# Side-chain swaps in a nanobody against a DUF1798 domain-containing protein

The target was a DUF1798 domain-containing protein from Bacillaceae.

Target sequence: MEKQLKVLTEKLLDYNKQLLYISQQAQEQQKEPDFFKEVKPFADQVKQVVDEWKQLALLWVKKVRPKHIYEIQIETAGENIEKICVEAFYPSVPHRRIKQFCRSIEYTLLLIEERLEESVQQ

Starting nanobody, numbered sequentially rather than by an antibody scheme: QLQLVESGGGLVQPGGSLRLSCEASGSTSNIRAMAWYRQAPGKQRELVAWISNKGFILYADSVKGRFTISRDNAKNTVYLQMNSLRPEDTAIYYCAAEYLRSVSLLLHWGKGTPVTVSS

Structure prediction before any mutation:
């Protein structure tokens, strides 16, 4: 359980970095994306990872009760990732908005990794 | 403290190749990713290639198919193979390390190595 949660958390950190780049390119190019060729395939791929990550993270929070991590943070991070994995492609969405969501998501993901490292040492 | 030392830059003709190296030393255990950025005169520093400690790779669209980022198994050295170089690739190339401090990811920068592509 915790090994797979760590793997998925790291995948989401990688996606978070990719979303910042996607948003920056959308702002520079000012080009509308092709939803079915670009946005939907990426969003579907990310959603599969988010769904599994959320299930494991919520179970882990319930079972382990890690310090200062609560279910609402898991739910919020999942919702935000799914939202920005679509929004990031659109030049009408300011890059600073994507950055703000990515920072919040990053904080939650890194906190989970920190707590996973502490439980291994116990 | 973390130190990054770049090498391999220089002058090359269009269509040529260069291989950049960046060796990380010091406090490397918290590095989560290594990257190459570049900055041409009058422009903002931009991402060229990024590689996570798990091997996930991201390339800028402008270099896909021409540049390859790779990492030594020891994870202390990152390389950028630059093929089919163009005048617009002319820039100072910076190695960067993303490292974890508490619950923040921070960037540590090298001093840069200049690359000039000119006939």
């Amino acid at each position: 359980m915790e090994k797979q949660l760590k793997v998925l958390t790291e995948k989401l950190l990688d996606y978070n970095k990719q979303l910042l780049y996607i948003s920056q390119q959308a702002q520079e190019q000012q080009k509308e994306p092709d939803f079915f060729k670009e946005v939907k395939p990426f969003a579907d791929q990310v959603k599969q990872v988010v769904d599994e990550w959320k299930q494991l993270a919520l179970l882990w929070v319930k079972k382990v009760r890690p310090k200062h991590i609560y279910e609402i943070q898991i739910e919020t991070a999942g919702e935000n990732i799914e939202k920005i994995c679509v929004e990031a492609f659109y030049p009408s969405v300011p890059h600073r908005r994507i950055k703000q969501f990515c920072r919040s998501i990053e904080y939650t993901l890194l906190l989970i990794e920190e707590r996973l490292e502490e439980s291994v040492q116990q | 403290q973390l130190q990054l030392v770049e090498s391999g830059g220089g002058l090359v003709q269009p269509g040529g190749s260069l291989r950049l190296s960046c060796e990380a030393s010091g406090s490397t255990s918290n590095i989560r990713a290594m990257a190459w950025y570049r900055q041409a005169p009058g422009k903002q520093r931009e991402l060229v290639a990024w590689i996570s400690n798990k091997g996930f790779i991201l390339y800028a669209d402008s270099v896909k198919g021409r540049f390859t980022i790779s990492r030594d198994n020891a994870k202390n050295t990152v390389y950028l193979q630059m093929n089919s170089l163009r005048p617009e690739d002319t820039a100072i190339y910076y190695c960067a390390a993303e490292y974890l401090r508490s619950v923040s990811l921070l960037l540590h920068w090298g001093k840069g190595t200049p690359v000039t592509v000119s006939s």

Nothing was measured in a lab; every structure and every effect was a computer prediction.

Mutant 1. In the presence of p.Ser104Gly, predicted binding to the target appeared diminished relative to the starting design. Ser104, in the binder's CDR3 loop, had only grazed target Leu110, yet with glycine there the complex could not be modelled with confidence. So small a contact did not explain the loss. Glycine allows more backbone freedom and may have loosened the loop. The starting design remained the running best.

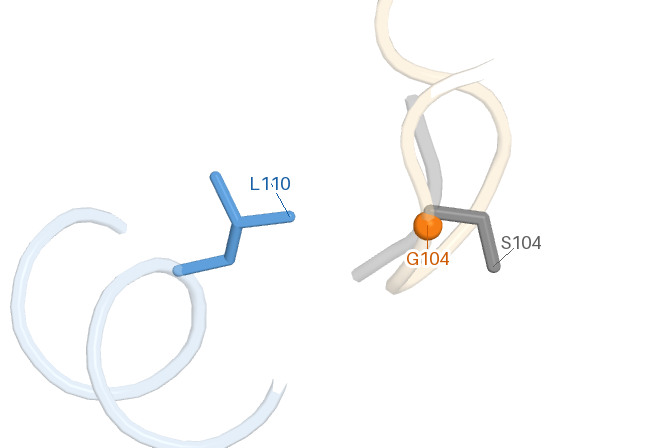
The p.Ser104Gly swap beside target Leu110, with the old side chain in gray, the new residue in orange and the target in blue. In every panel, a dashed line is a polar contact in that particular model; the discussion ignores those that don't recur across predictions.

Mutant 2. The swap p.Glu98Leu was evaluated for its effect on binding, and the computed call was strongly unfavorable. Glu98, in the binder's CDR3, had formed a salt bridge with target Lys17, whereas the leucine mutant had no reliable placement on the target. Leucine is of similar size but carries no charge, so it probably left the lysine's amino group facing hydrocarbon in place of a counter-charge. Glu98 was retained.

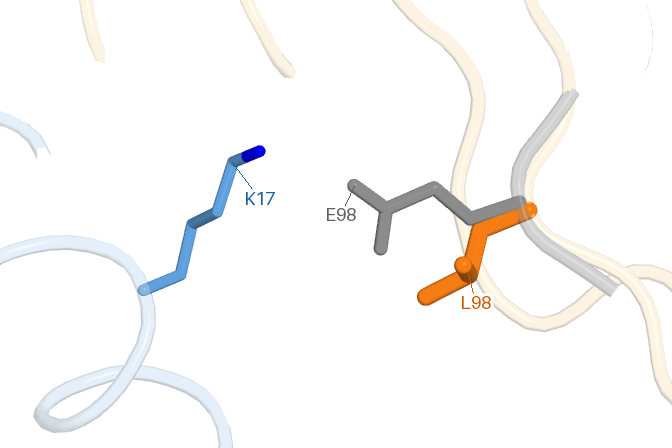
The p.Glu98Leu swap laid onto the earlier design's pose, with target Lys17.

Mutant 3. Variant p.Val103Ile was annotated as affinity-lowering in the prediction. Val103 of CDR3 had nestled against a hydrophobic patch formed by target Tyr107, Leu110 and Leu111. Isoleucine kept the nonpolar character and added just one carbon, but the binding geometry became uncertain. A plausible reading was that valine already filled the available space, and the swap was set aside.

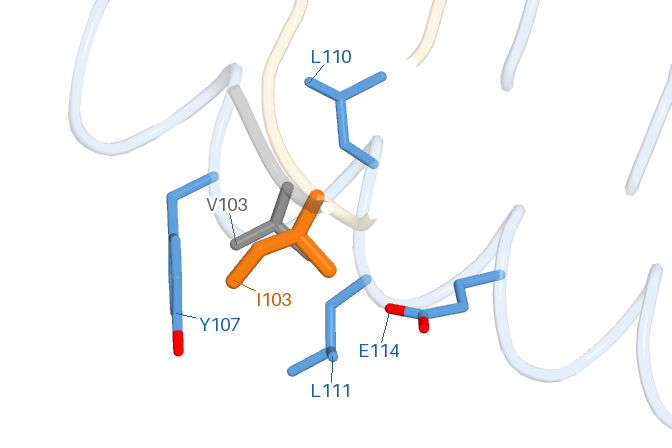
The p.Val103Ile swap with target Tyr107, Leu110, Leu111 and Glu114.

Mutant 4. Predicted affinity for the p.Phe56Tyr variant went down sharply. The ring of Phe56, in the binder's CDR2, had rested against target Asp14 and Gln18, and no trustworthy arrangement emerged for the mutant. Tyrosine differs only by a hydroxyl at the ring's tip. That group may have lacked room, or been shielded from water without finding a hydrogen-bond partner. Phenylalanine stayed.

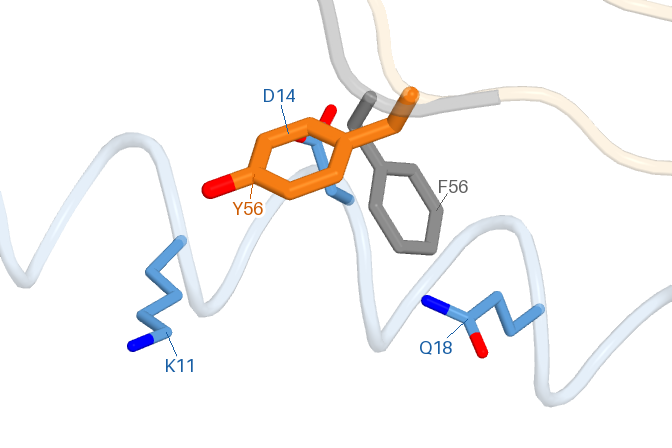
The p.Phe56Tyr swap with target Lys11, Asp14 and Gln18.

Mutant 5. For p.Leu58Ser, the computed classification was strongly affinity-reducing. Leu58 of CDR2 had lain against target Gln18 and Tyr21, and with serine the model could not settle where the binder sat. A short polar side chain would cover little of the tyrosine ring, which suggested that this part of the target needed nonpolar bulk. The starting design was still the running best.

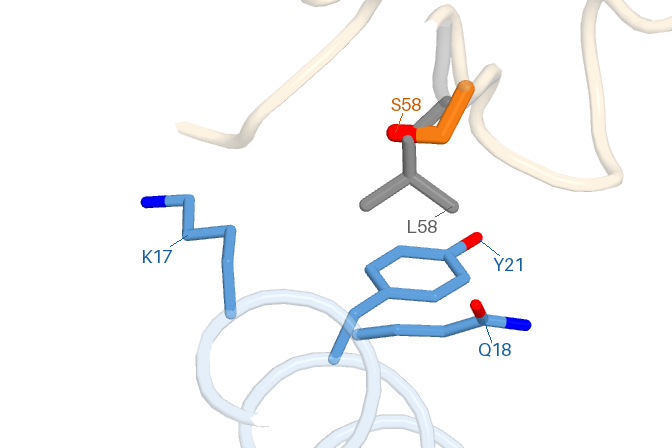
The p.Leu58Ser swap laid onto the earlier design's pose, with target Lys17, Gln18 and Tyr21.

Mutant 6. In the presence of p.Leu100Arg, predicted binding appeared greatly enhanced. Leu100 of CDR3 had contacted only Leu110 on the target. Arginine kept that contact, hydrogen-bonded to the same residue's backbone, lay along target Glu113 and Glu114, and formed salt bridges with Glu114 and Glu117. It probably suited the site because its hydrocarbon stem could stand in for leucine while its positive tip reached the neighboring acidic cluster. Elsewhere, binder Ser52 and Ser102 gained hydrogen bonds to target Asp14 and Glu114, respectively, and binder Ala60 lost touch with target Tyr21. This mutant became the running best.

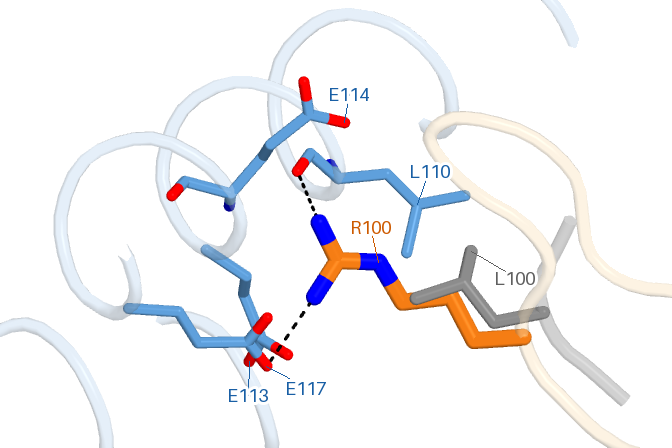
The p.Leu100Arg swap with target Leu110, Glu113, Glu114 and Glu117.

Mutant 7. The swap p.Leu58Ile was evaluated against the new running best, and the call on predicted binding was favorable. Isoleucine preserved leucine's contacts with target Gln18 and Tyr21 and also reached Lys17. Nearby, binder Trp50 regained its starting contact with target Asp14, and binder Phe56 picked up target Tyr15. Taken with the serine result, this suggested that position 58 needed a sizeable aliphatic side chain, and that branching closer to the backbone fitted the target helix better. The swap was carried forward.

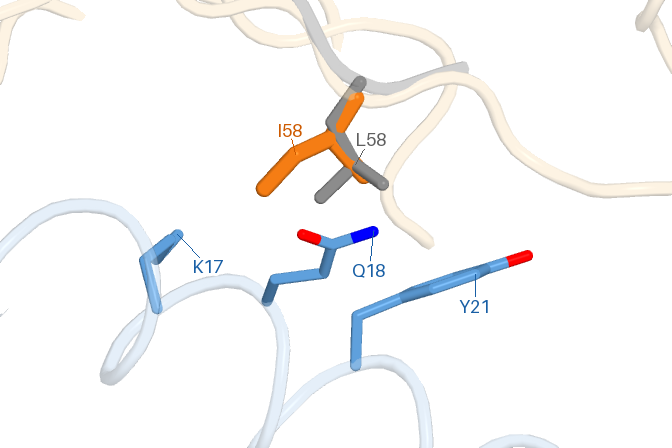
The p.Leu58Ile swap with target Lys17, Gln18 and Tyr21.

Mutant 8. Variant p.Phe56Gly was annotated as roughly affinity-preserving in the prediction. The binder's ring had covered target Asp14, Tyr15 and Gln18, whereas glycine merely brushed Asp14 and Gln18. Binder Tyr37 also lost a hydrogen bond to target Lys17, and binder Arg100 lost both its bond to the backbone of target Leu110 and its packing against Glu114. The contacts did not explain why these losses cost so little. Position 56 may have tolerated an empty space better than tyrosine's extra hydroxyl, although tyrosine had been tried in a different background. The running best kept Phe56.

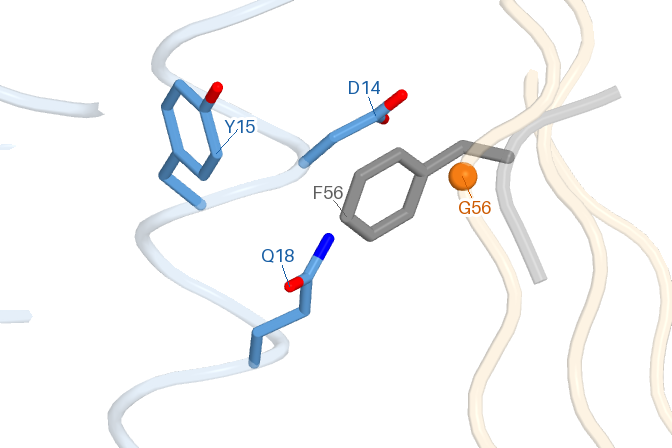
The p.Phe56Gly swap with target Asp14, Tyr15 and Gln18.

Mutant 9. Predicted affinity for the p.Lys54Leu variant went up. Lys54 of CDR2 had touched target Glu10 in the starting design but had no lasting contact in the running best. Leucine settled against target Glu10 and Lys11, probably using the hydrocarbon stems of those charged residues, and the swap may also have relieved repulsion from Lys11. The salt bridge from binder Glu98 to target Lys17 reappeared as binder Tyr37 lost its hydrogen bond to that lysine. Binder Arg100 gave up its bond to the backbone of target Leu110 and its packing against Glu114. Leu54 joined the running best.

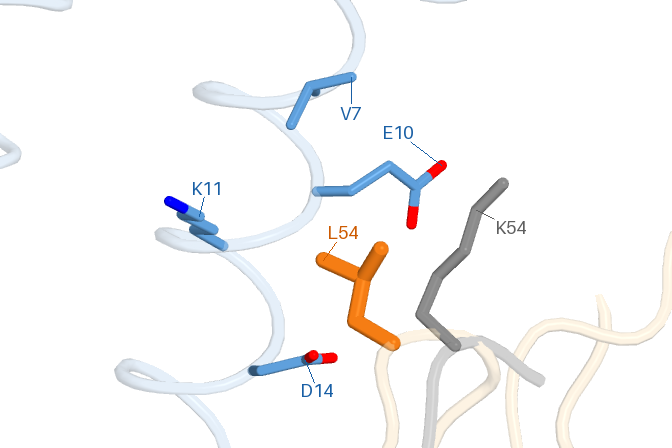
The p.Lys54Leu swap with target Val7, Glu10, Lys11 and Asp14.

Mutant 10. For p.Tyr59Ile, the computed classification was affinity-enhancing. Both tyrosine and isoleucine at this CDR2 position only skimmed target Tyr21, so direct contact did not account for the gain. The changes were among the neighbors: the backbone of binder Ile57 gained a hydrogen bond to target Gln18, and binder Phe56 traded contact with target Gln18 for Lys11. Isoleucine favors extended backbone shapes and may have adjusted how this stretch met the helix. The swap was carried forward.

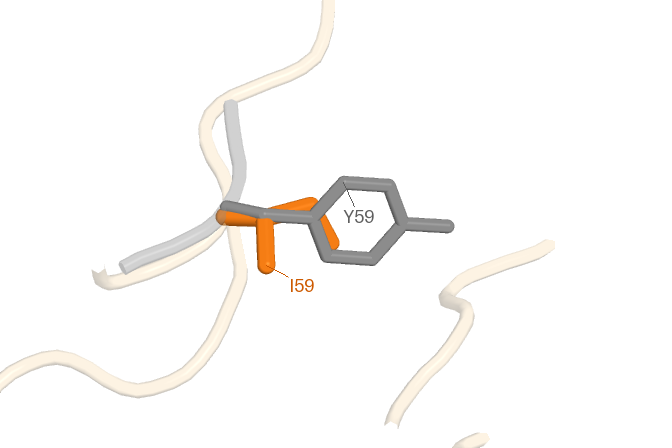
The p.Tyr59Ile swap, with no target residue close enough to be drawn.

Mutant 11. In the presence of p.Arg32Met, modelled binding appeared diminished. Arg32, in the binder's CDR1, had formed salt bridges with target Glu10 and Asp14 while leaning on Leu13. Methionine managed only a packing contact with Glu10. The contact between binder Phe56 and target Lys11 also disappeared, as did the bond from the backbone of binder Ile57 to target Gln18. A long, flexible side chain seemed insufficient here without a positive charge to pair with the two acids. Arg32 was retained.

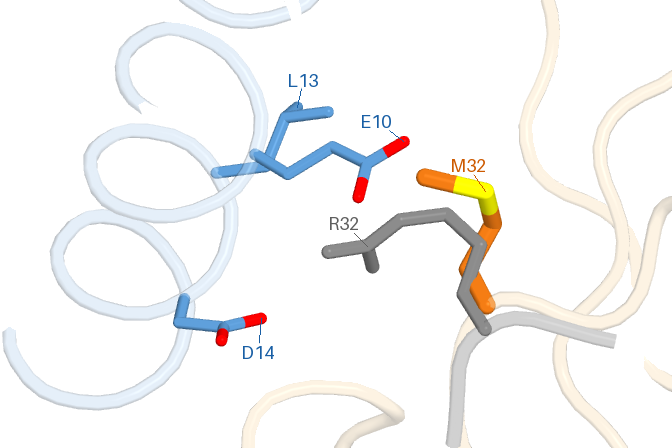
The p.Arg32Met swap with target Glu10, Leu13 and Asp14.

Mutant 12. The swap p.Asn30Ile was evaluated for its effect on binding, and the computed call was about neutral. Neither residue at this CDR1 position kept up any contact with the target, which probably explained why a change from polar to hydrophobic mattered so little. Binder Arg32 gained a hydrogen bond to the backbone of target Glu10 without evident benefit. The running best was unchanged.

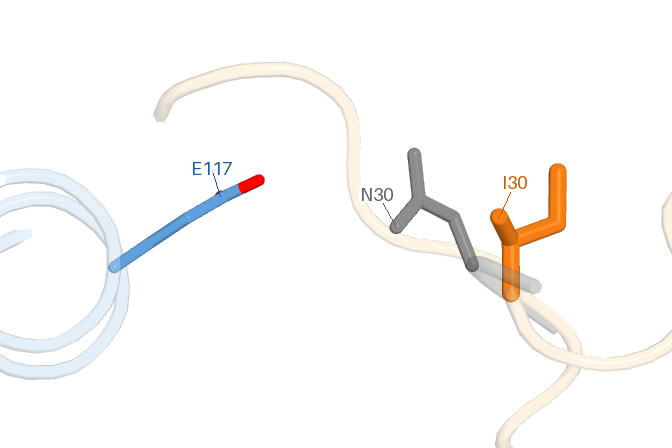
The p.Asn30Ile swap with target Glu117.

Mutant 13. Variant p.Leu54Glu was annotated as affinity-lowering in the prediction. Where the binder's leucine had rested on target Glu10 and Lys11, glutamate found no stable partner. It might have paired with Lys11, but repulsion from target Glu10 and Asp14, along with its preference for water, probably kept it away. Binder Phe56 moved from target Lys11 back to Gln18, and binder Ile57 lost its backbone bond to that glutamine. Added hydrogen bonds, from binder Arg32 to the backbone of target Glu10 and from binder Tyr37 to target Lys17, did not compensate. Leu54 stayed.

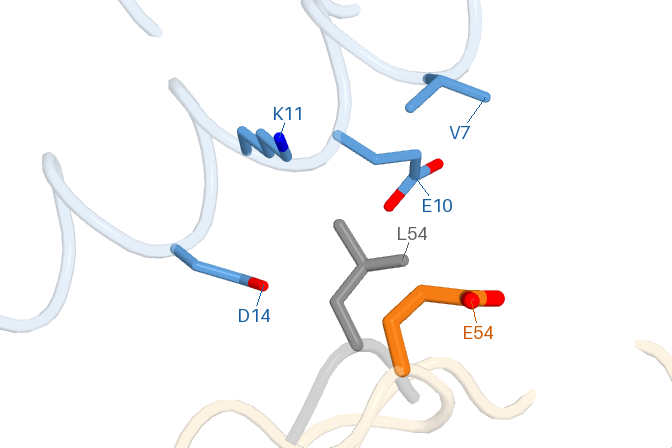
The p.Leu54Glu swap with target Val7, Glu10, Lys11 and Asp14.

Mutant 14. Predicted affinity for the p.Trp50Glu variant went down. Trp50 of CDR2 had spanned target Asp14 and Lys17. Glutamate still touched Lys17 and even formed a salt bridge with it, but the Asp14 contact was lost, along with the backbone bond from binder Ile57 to target Gln18. The broad indole ring was apparently worth more than another charge pair, perhaps because the lysine already had binder Glu98 as a partner. The swap was not kept.

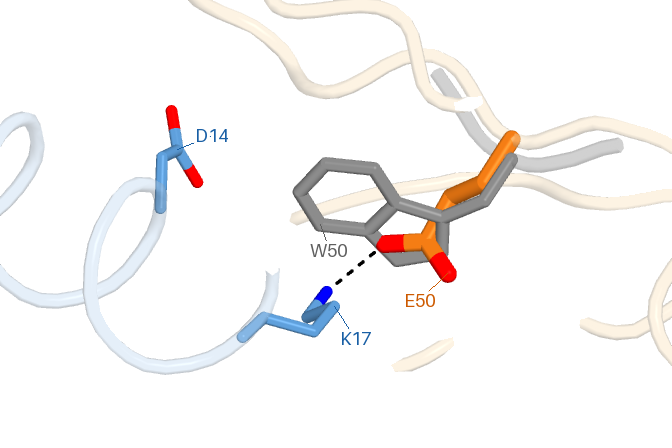
The p.Trp50Glu swap with target Asp14 and Lys17.

Mutant 15. For p.Ile57Asn, the computed classification was approximately affinity-neutral. Ile57 of CDR2 had hydrogen-bonded to target Gln18 through its backbone, and asparagine did the same. Since that bond used no side-chain atoms from the binder, the identity of the residue probably counted for little. Binder Arg32 added a hydrogen bond to the backbone of target Glu10, again with no clear effect. The running best kept Ile57.

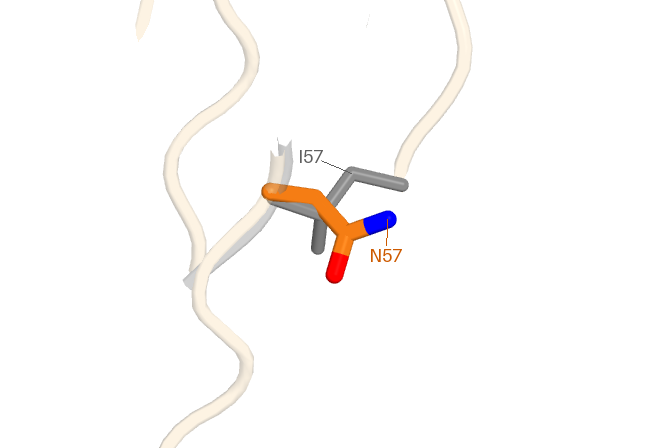
The p.Ile57Asn swap, with no target residue near enough to be shown.

Mutant 16. In the presence of p.Leu54Val, predicted binding appeared greatly diminished. Valine lost leucine's contacts with target Glu10 and Lys11 and only grazed Asp14. As with glutamate here, binder Phe56 shifted from target Lys11 to Gln18, binder Ile57 lost its backbone bond to that glutamine, and binder Tyr37 gained a hydrogen bond to target Lys17. The position seemed to need both reach and nonpolar character, since lysine and glutamate were long but charged, and valine was nonpolar but short. The contacts did not show why valine fared worse than glutamate. Leu54 was retained.

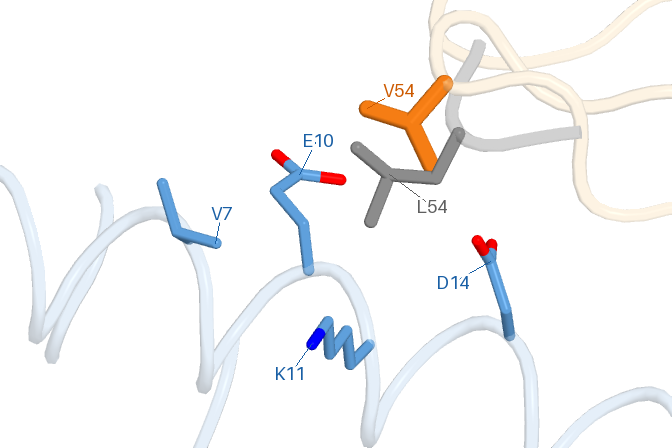
The p.Leu54Val swap with target Val7, Glu10, Lys11 and Asp14.

Mutant 17. The swap p.Ser102His was evaluated for its effect on predicted binding, and the call was about neutral. Ser102 of CDR3 had made only glancing contact with target Leu110 and Glu114, whereas histidine formed a hydrogen bond to Glu114. That bond may simply have replaced one to water, on a glutamate already paired with binder Arg100. The swap was not carried forward.

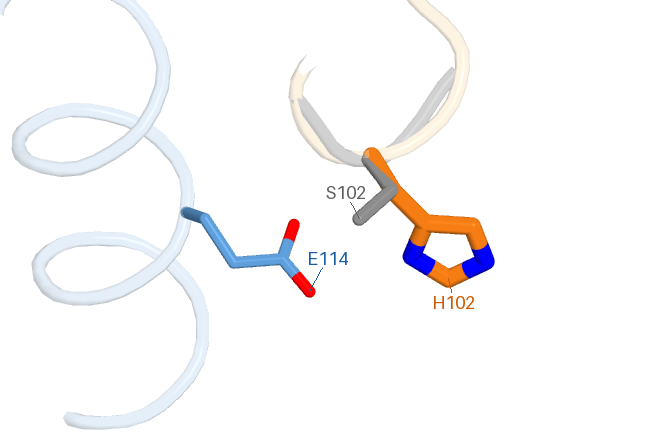
The p.Ser102His swap with target Glu114.

The best design overall was mutant 10, p.Lys54Leu+p.Leu58Ile+p.Tyr59Ile+p.Leu100Arg. It was predicted to bind far better than the starting design, and its interface was modelled with confidence.

Final sequence: QLQLVESGGGLVQPGGSLRLSCEASGSTSNIRAMAWYRQAPGKQRELVAWISNLGFIIIADSVKGRFTISRDNAKNTVYLQMNSLRPEDTAIYYCAAEYRRSVSLLLHWGKGTPVTVSS

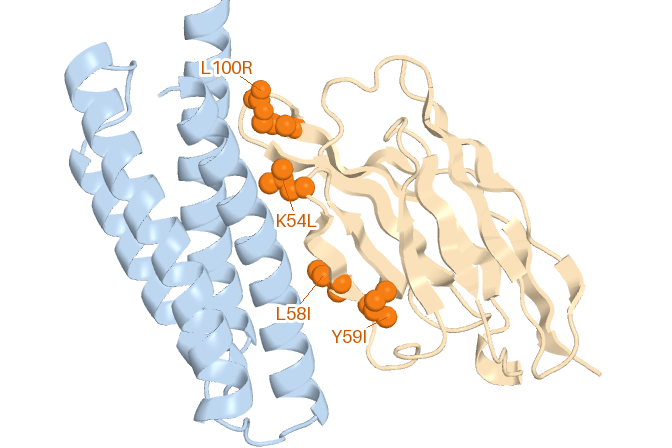
The whole final complex, with the target in pale blue, the binder in pale orange and the side chains of p.Lys54Leu+p.Leu58Ile+p.Tyr59Ile+p.Leu100Arg as orange spheres.

On this helical target, the predictions favored complementary charge at three binder positions. Arginine at 100 gave the largest gain, and in the final design it lay over target Leu110 and paired with Glu113, Glu114 and Glu117. Arginine at binder position 32 met target Glu10 and Asp14, and glutamate at 98 met target Lys17. The nonpolar alternative fared worse at each.

Around those charges, the predictions favored closely fitted nonpolar side chains on the binder: tryptophan at 50 across target Asp14 and Lys17, leucine at 54 on target Glu10 and Lys11, isoleucine at 58 against target Lys17, Gln18 and Tyr21, and valine at 103 on target Tyr107, Leu110 and Leu111. Isoleucine was also preferred at 59, apparently for an indirect reason. Binder Leu47, Ser52, Asp61 and Leu105 made contacts too, but were never varied.

The predictions argued against valine or the tested charged residues at binder position 54, serine at 58, glutamate at 50, glycine at 104, and even the small enlargements to tyrosine at 56 or isoleucine at 103. They were largely indifferent to the swaps at 30, 57 and 102 and to removing the ring at 56. An added hydrogen bond or salt bridge was not by itself enough to raise predicted affinity, and the successful charged swap was the one that also preserved the packing already there.